Engineer: A tryptophan stands out among the phenylalanines on this site's strands. The target is a bacterial cold-shock DNA-binding domain protein, and the binder is an antibody Fv.

Target: MEQGKVKWFNADKGFGFIEREGGEDVFVHFSAIQIDGFKSLDEGQSVTFEVEQGQRGPQATNVQKA

Starting design: VH: EVHLLESGGNLVQPGGSLRLSCAASGFTFDDYILSWVRQAPGKGLEWVSGVVIFSGKIDYADAVKGRFTITRDNSKNTLYLQMNSLRAEDTAIYYCAKGDTSLGLSGFDSWGQGTLVTVSS VL: DIQMTQSPSSLSASVGDRVTITCQASQDIYDLLAWYQQKPGKAPELRIYDAKSLHTGVPSRFSGSGSGTDFTFTISSLQPEDIATYYCQQDNELPFTFGPGTKVDIK

Predicted structure:
């Protein structure tokens, strides 16, 4: 379980990146967001998440607003 | 493998109408961007119209708003561009292009070969 | 709408030279920038996505850099097959606008 802040999230395209202290930015796809209703994040939002290695590098799973 | 095939390009008179088709295959239709991009002879690329599947948003370049309409037929995996009130400056090769949003890629990673539209008296 | 500019509009260089093309967006597009190569009579081909990432199969002499509003495309050692027109494009927001292009020739 890691913490980070949303670097940016494109609500139209459904993806973005989370920045974390001391690591690579983590790709977040809308399908990983654990929110009822429309799955989106706001720039600067604090989040908790888990990291997997995906096809393009580190990718977030189980993303929740902190 | 992604495949895009445009058709419907033709010679038409100013004020005329034309419908372009882009037959698409080789990808799932649940998370992508599909667009029409044109290029007038000797000129640069111009984005014309497109749809972002995740949001459902459709938009048009100012130059074609009110004259062009983009539609999809999901049963045929086909994107259409209805072009009305055609003008000489609409003369171009029209490309169909696809972007993959499931992997967070920017840009269009797949393009068709294009179809030529000529608007001339 | 986001306006895209490119510099230079054209250039000529020798085989083996480093070639640099710049692209500017009228507002922040984060990393949502692509670079295309287009040869005469052909459809454009994606070379760089997300400002800095090489598309599959693209030679390592191609690279991209930048973020926000200012972006650079570099060919580290120009080859004869790199003669083409190069375009940047933002896809942060609709309409997904292209830069005006840069023609690259061998002198």

Analyst: That is Trp8. All structures and binding outcomes here are computed, not measured. Numbering is sequential along each chain, with H: and L: marking the antibody's heavy and light chains and target residues left unprefixed. Each trial modifies the parent sequence, the best design so far, which only a predicted improvement replaces.

Engineer: Suppose someone swaps in H:Phe54Lys. Is that an upgrade?

Analyst: No, a predicted downgrade. In CDR-H2, the phenylalanine rests against Ala11 through Gly14, Phe30 and Phe38. With lysine, no reliable binding arrangement emerges, perhaps because a flexible, charged chain replaces that ring poorly.

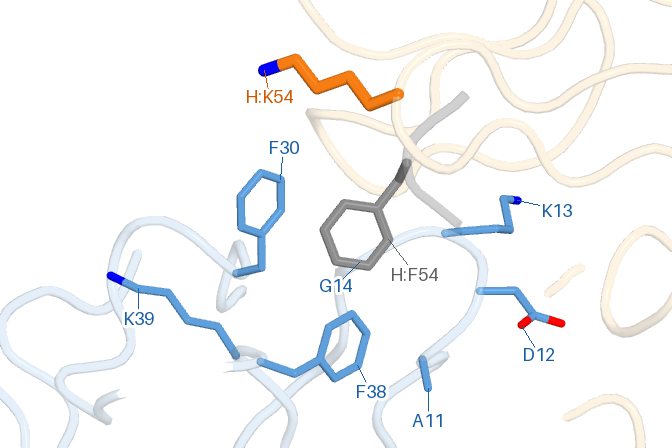
H:Phe54Lys overlaid on the parent's pose near Phe30 and Phe38, with the old side chain gray, the new one orange and target residues blue. Throughout, dashed lines are the polar contacts of just the one model drawn; the text goes by what most predictions agree on, which may be fewer bonds.

Engineer: Is H:Leu105Trp predicted to improve on the parent sequence?

Analyst: No, roughly equal. This CDR-H3 leucine only grazes Lys13, Phe15 and Arg56, and tryptophan grazes just Arg56. The extra bulk finds little to hold, while H:Ser55 loses its backbone-to-backbone hydrogen bond with Asp12.

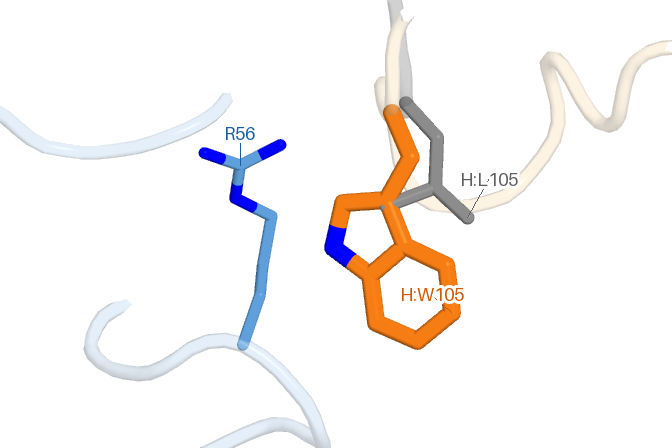
H:Leu105Trp beside Arg56.

Engineer: Should H:Ser55Thr/L:Asp50Lys keep, gain or lose binding?

Analyst: It is expected to lose binding, and its placement becomes uncertain. The serine hydrogen-bonds to Asp12's backbone, and the CDR-L2 aspartate forms a salt bridge with Arg56. Lysine could repel that arginine and threonine could crowd Asp12, but their effects can't be separated.

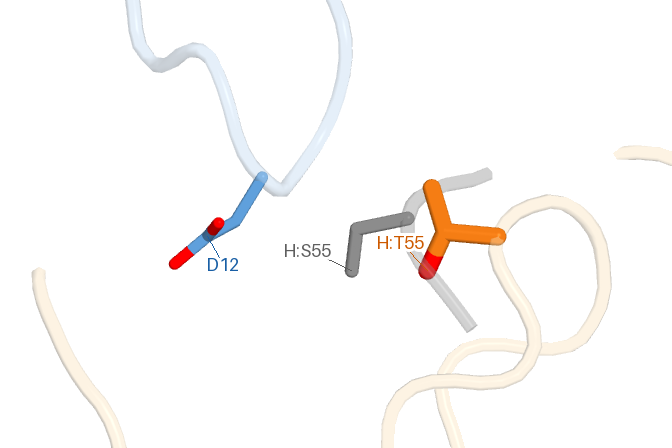
H:Ser55Thr near Asp12, overlaid on the parent's pose.

Engineer: Is L:Tyr30Arg likely to strengthen binding?

Analyst: No, it is predicted to be neutral. Arginine preserves this CDR-L1 position's packing on Trp8 and adds a salt bridge to Glu43. CDR-H2 loses contacts with Asp12 and Lys13, possibly cancelling the benefit.

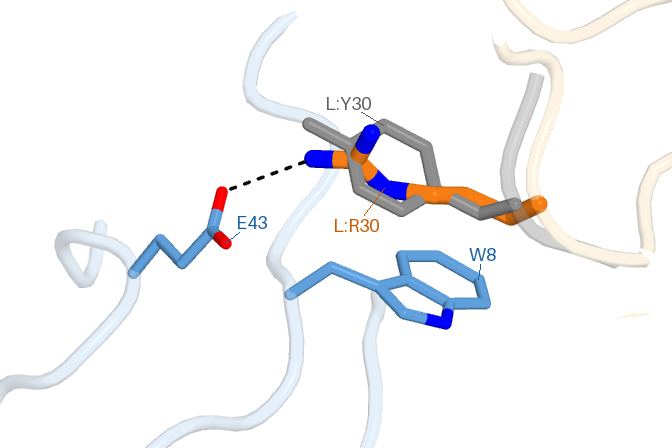
L:Tyr30Arg with Trp8 and Glu43.

Engineer: Would H:Thr101Gln be an upgrade?

Analyst: More of a wash, by prediction. Threonine in CDR-H3 lies against Lys13 and Phe15; glutamine trades that for a hydrogen bond to Lys13's backbone. Hydrogen bonds from H:Asp31 to His29 and between the H:Ser55 and Asp12 backbones disappear.

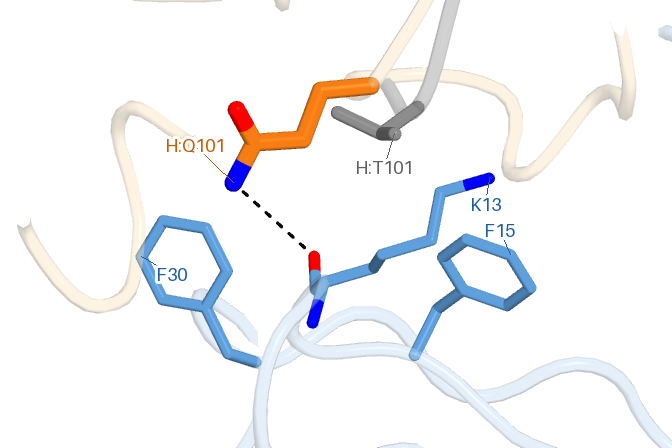
H:Thr101Gln with Lys13, Phe15 and Phe30.

Engineer: Does H:Ile33Arg/H:Phe54Gly improve on the parent sequence?

Analyst: No, a predicted step backward, with no dependable docked structure. The CDR-H1 isoleucine leans on Lys13, so arginine would bring like charges together, while glycine removes the ring beside Phe30 and Phe38. Either could be responsible.

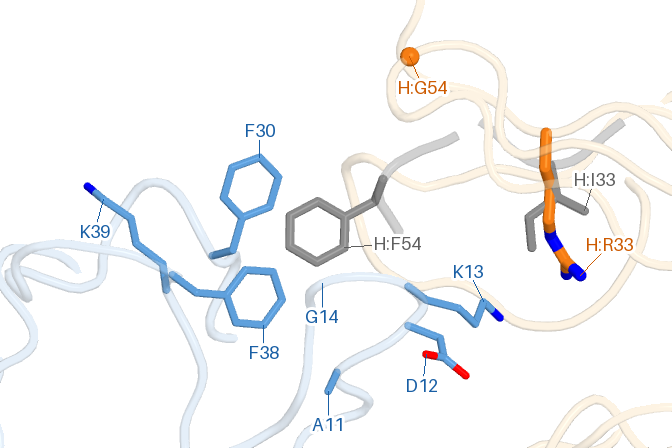
H:Ile33Arg/H:Phe54Gly overlaid on the parent's pose near Lys13, Phe30 and Phe38.

Engineer: Is L:Phe96Tyr expected to keep, gain or lose binding?

Analyst: It is expected to gain, and it joins the parent sequence. The CDR-L3 phenylalanine has no consistent target contact, and tyrosine merely brushes Lys13, while H:Val52 stops packing there. A hydroxyl may suit the lysine's surroundings, but the contacts don't really explain the gain.

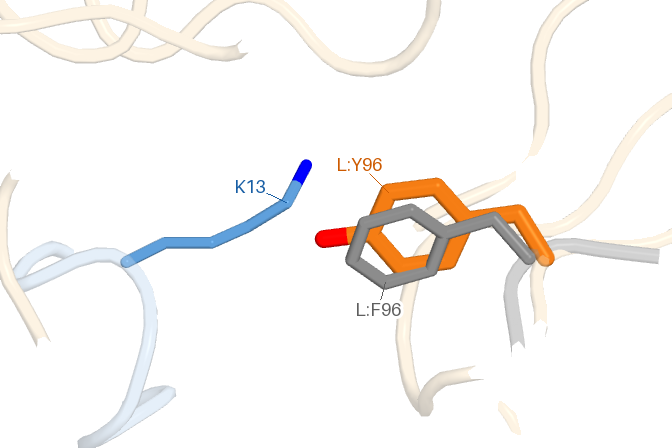
L:Phe96Tyr beside Lys13.

Engineer: Is H:Phe54Trp likely to strengthen binding?

Analyst: No, the prediction is weaker binding. Tryptophan retains Ala11, Gly14, Phe30 and Phe38 but gives up Asp12 and Lys13. Across the interface, L:Asp31 loses its bonds to Lys7 and Trp8. The larger ring system may shift how the antibody sits.

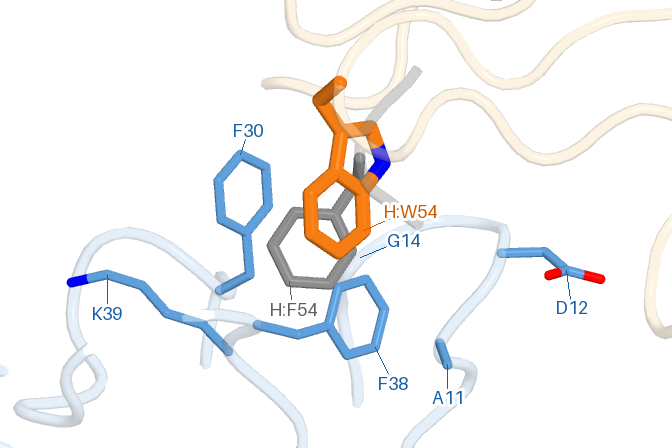
H:Phe54Trp near Asp12, Phe30 and Phe38, with the parent overlaid on the new pose.

Engineer: Suppose L:Asp31Glu goes in. Is that an upgrade?

Analyst: No, a predicted wash. The longer CDR-L1 acid keeps the salt bridge to Lys7 but drops aspartate's hydrogen bond and packing with Trp8. Those contacts appear dispensable.

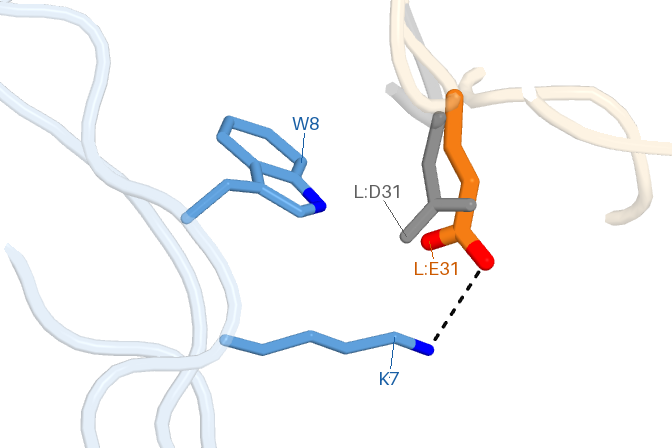
L:Asp31Glu with Lys7 and Trp8.

Engineer: Is L:Ser53Glu an improvement?

Analyst: No, it is modelled as roughly equal. An acid near Arg56 sounds attractive, but this CDR-L2 position only skims it with either side chain. No salt bridge forms, and L:Tyr49 stops resting on the arginine.

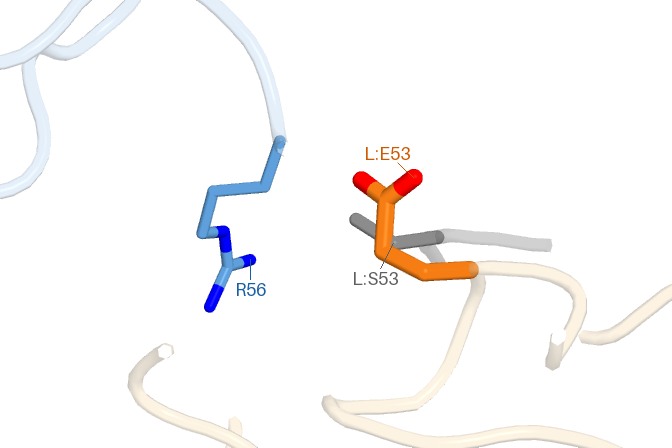
L:Ser53Glu near Arg56.

Engineer: Should H:Ser102Leu/H:Leu103Arg keep, gain or lose binding?

Analyst: It is predicted to gain, and both CDR-H3 mutations carry forward. Serine hardly reaches Phe27 and His29, whereas leucine settles against His29. Arginine maintains the old leucine's packing on Gln55 and backbone hydrogen bond to Arg56, though L:Tyr49 loses its Arg56 contact. Better coverage of His29 is a plausible reason, but neither mutation is tested alone.

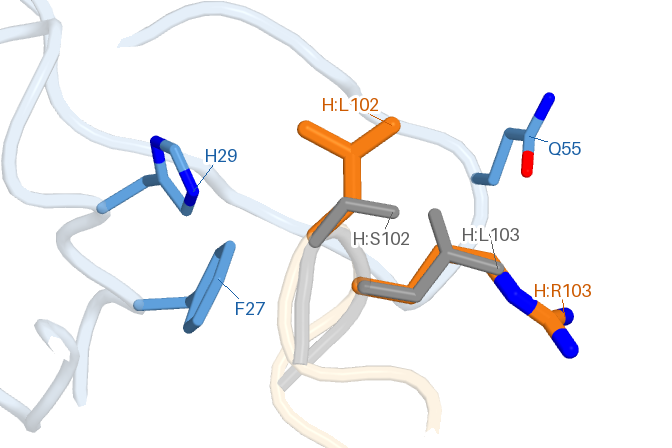
H:Ser102Leu/H:Leu103Arg with Phe27, His29 and Gln55.

Engineer: Is H:Phe54Tyr likely to strengthen binding?

Analyst: Yes, by prediction, and it enters the parent sequence. Tyrosine keeps the ring's contacts, recovers one with Asp12 that the parent lacks, and hydrogen-bonds to Lys39's backbone. H:Asp31 now meets Phe30, although L:Asp31 lets go of Lys7 and Trp8. This spot seems to suit a six-membered ring, with room for a hydroxyl.

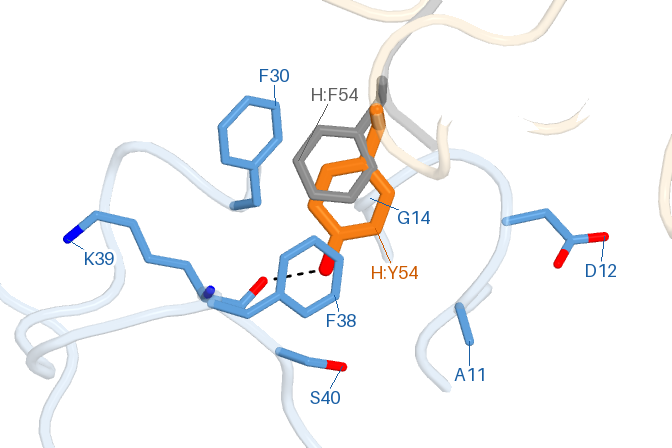
H:Phe54Tyr with Asp12, Phe30, Phe38 and Lys39.

Engineer: Would H:Tyr54Glu/L:Asp50Ile be an upgrade?

Analyst: No, a large predicted downgrade. Glutamate retains only Phe30 from tyrosine's contacts, and H:Ser55 loses its hydrogen bonds to Asp12. Isoleucine trades the Arg56 salt bridge for packing on Trp8, Phe15 and Phe17. That hydrophobic contact apparently can't cover the losses, though blame can't be assigned to one mutation.

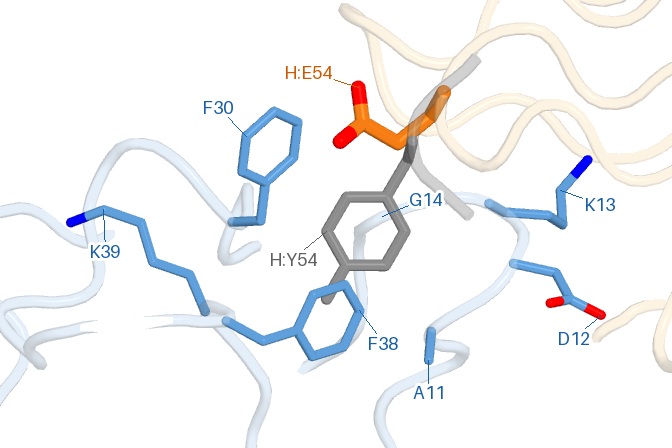
H:Tyr54Glu near Asp12, Phe30 and Phe38.

Engineer: Does H:Val52Ile improve on the parent sequence?

Analyst: No, it is computed to be roughly equal. This CDR-H2 valine touches Lys13, and the slightly longer isoleucine touches Asp12 instead, apparently an even exchange.

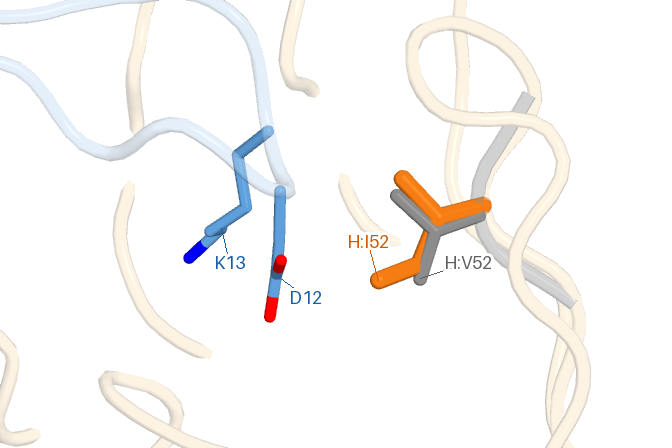
H:Val52Ile with Asp12 and Lys13.

Engineer: Is L:Asn92Lys expected to keep, gain or lose binding?

Analyst: It is expected to lose a great deal. The CDR-L3 asparagine hydrogen-bonds to Asn10 through both side chain and backbone, while lysine scarcely reaches it. L:Asp91 also loses its backbone bond to Lys13, and L:Leu32 leaves Phe15. The short amide probably helps seat this whole region.

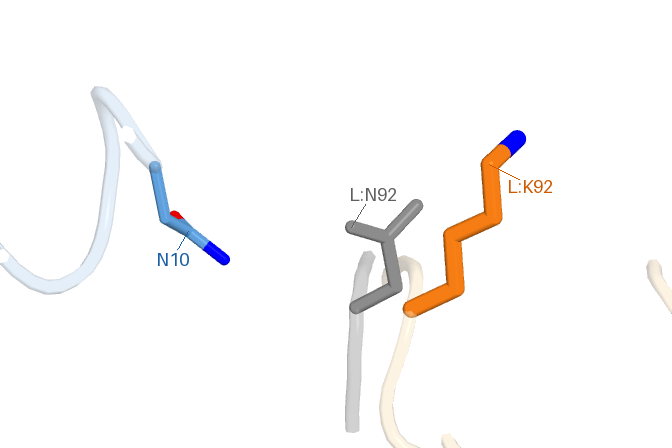
L:Asn92Lys beside Asn10.

Engineer: Is H:Ile33Lys/L:Leu32Tyr likely to strengthen binding?

Analyst: No, predicted binding is much weaker, and the complex can't be modelled with confidence. Isoleucine lies against Lys13, and the CDR-L1 leucine nestles among Trp8, Asn10 and Phe15. Charge repulsion from lysine or crowding by tyrosine could each explain it.

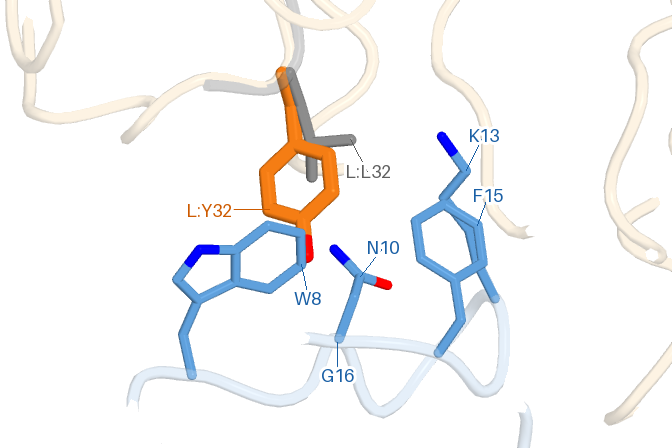
L:Leu32Tyr overlaid on the parent's pose near Trp8, Asn10 and Phe15.

Engineer: Which design comes out best overall?

Analyst: The one carrying H:Phe54Tyr/H:Ser102Leu/H:Leu103Arg/L:Phe96Tyr. It is predicted to bind far better than the starting design, with moderate confidence in the modelled interface.

Final design: VH: EVHLLESGGNLVQPGGSLRLSCAASGFTFDDYILSWVRQAPGKGLEWVSGVVIYSGKIDYADAVKGRFTITRDNSKNTLYLQMNSLRAEDTAIYYCAKGDTLRGLSGFDSWGQGTLVTVSS VL: DIQMTQSPSSLSASVGDRVTITCQASQDIYDLLAWYQQKPGKAPELRIYDAKSLHTGVPSRFSGSGSGTDFTFTISSLQPEDIATYYCQQDNELPYTFGPGTKVDIK

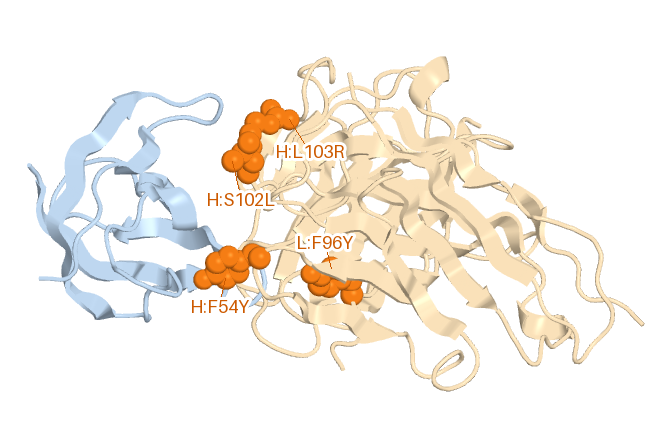
The final complex, with the target pale blue, the binder pale orange and side chains that differ from the start as orange spheres.

Engineer: What does this target want from a binder?

Analyst: The predictions favor tyrosine at H:54, packing between the Ala11–Gly14 stretch, Phe30 and Phe38 while bonding to Lys39's backbone. They also favor L:Asn92 paired with Asn10, L:Tyr96 near Lys13, and H:Leu102 with H:Arg103 along His29 and Gln55.

The best model surrounds Lys13 with nonpolar H:Ile33 and H:Val52 and acidic L:Asp91. H:Ser55 and H:Lys57 hold Asp12, L:Asp50 pairs with Arg56, and L:Leu32 covers Trp8 and Phe15.

The predictions argue against lysine or tryptophan at H:54 and lysine at L:92. Evidence against glycine or glutamate at H:54, positive charge at H:33, added bulk at L:32 or H:55, and removing the acid at L:50 comes only from paired mutations. Extra bulk or charge at peripheral positions such as H:105 and L:53 brings no predicted gain.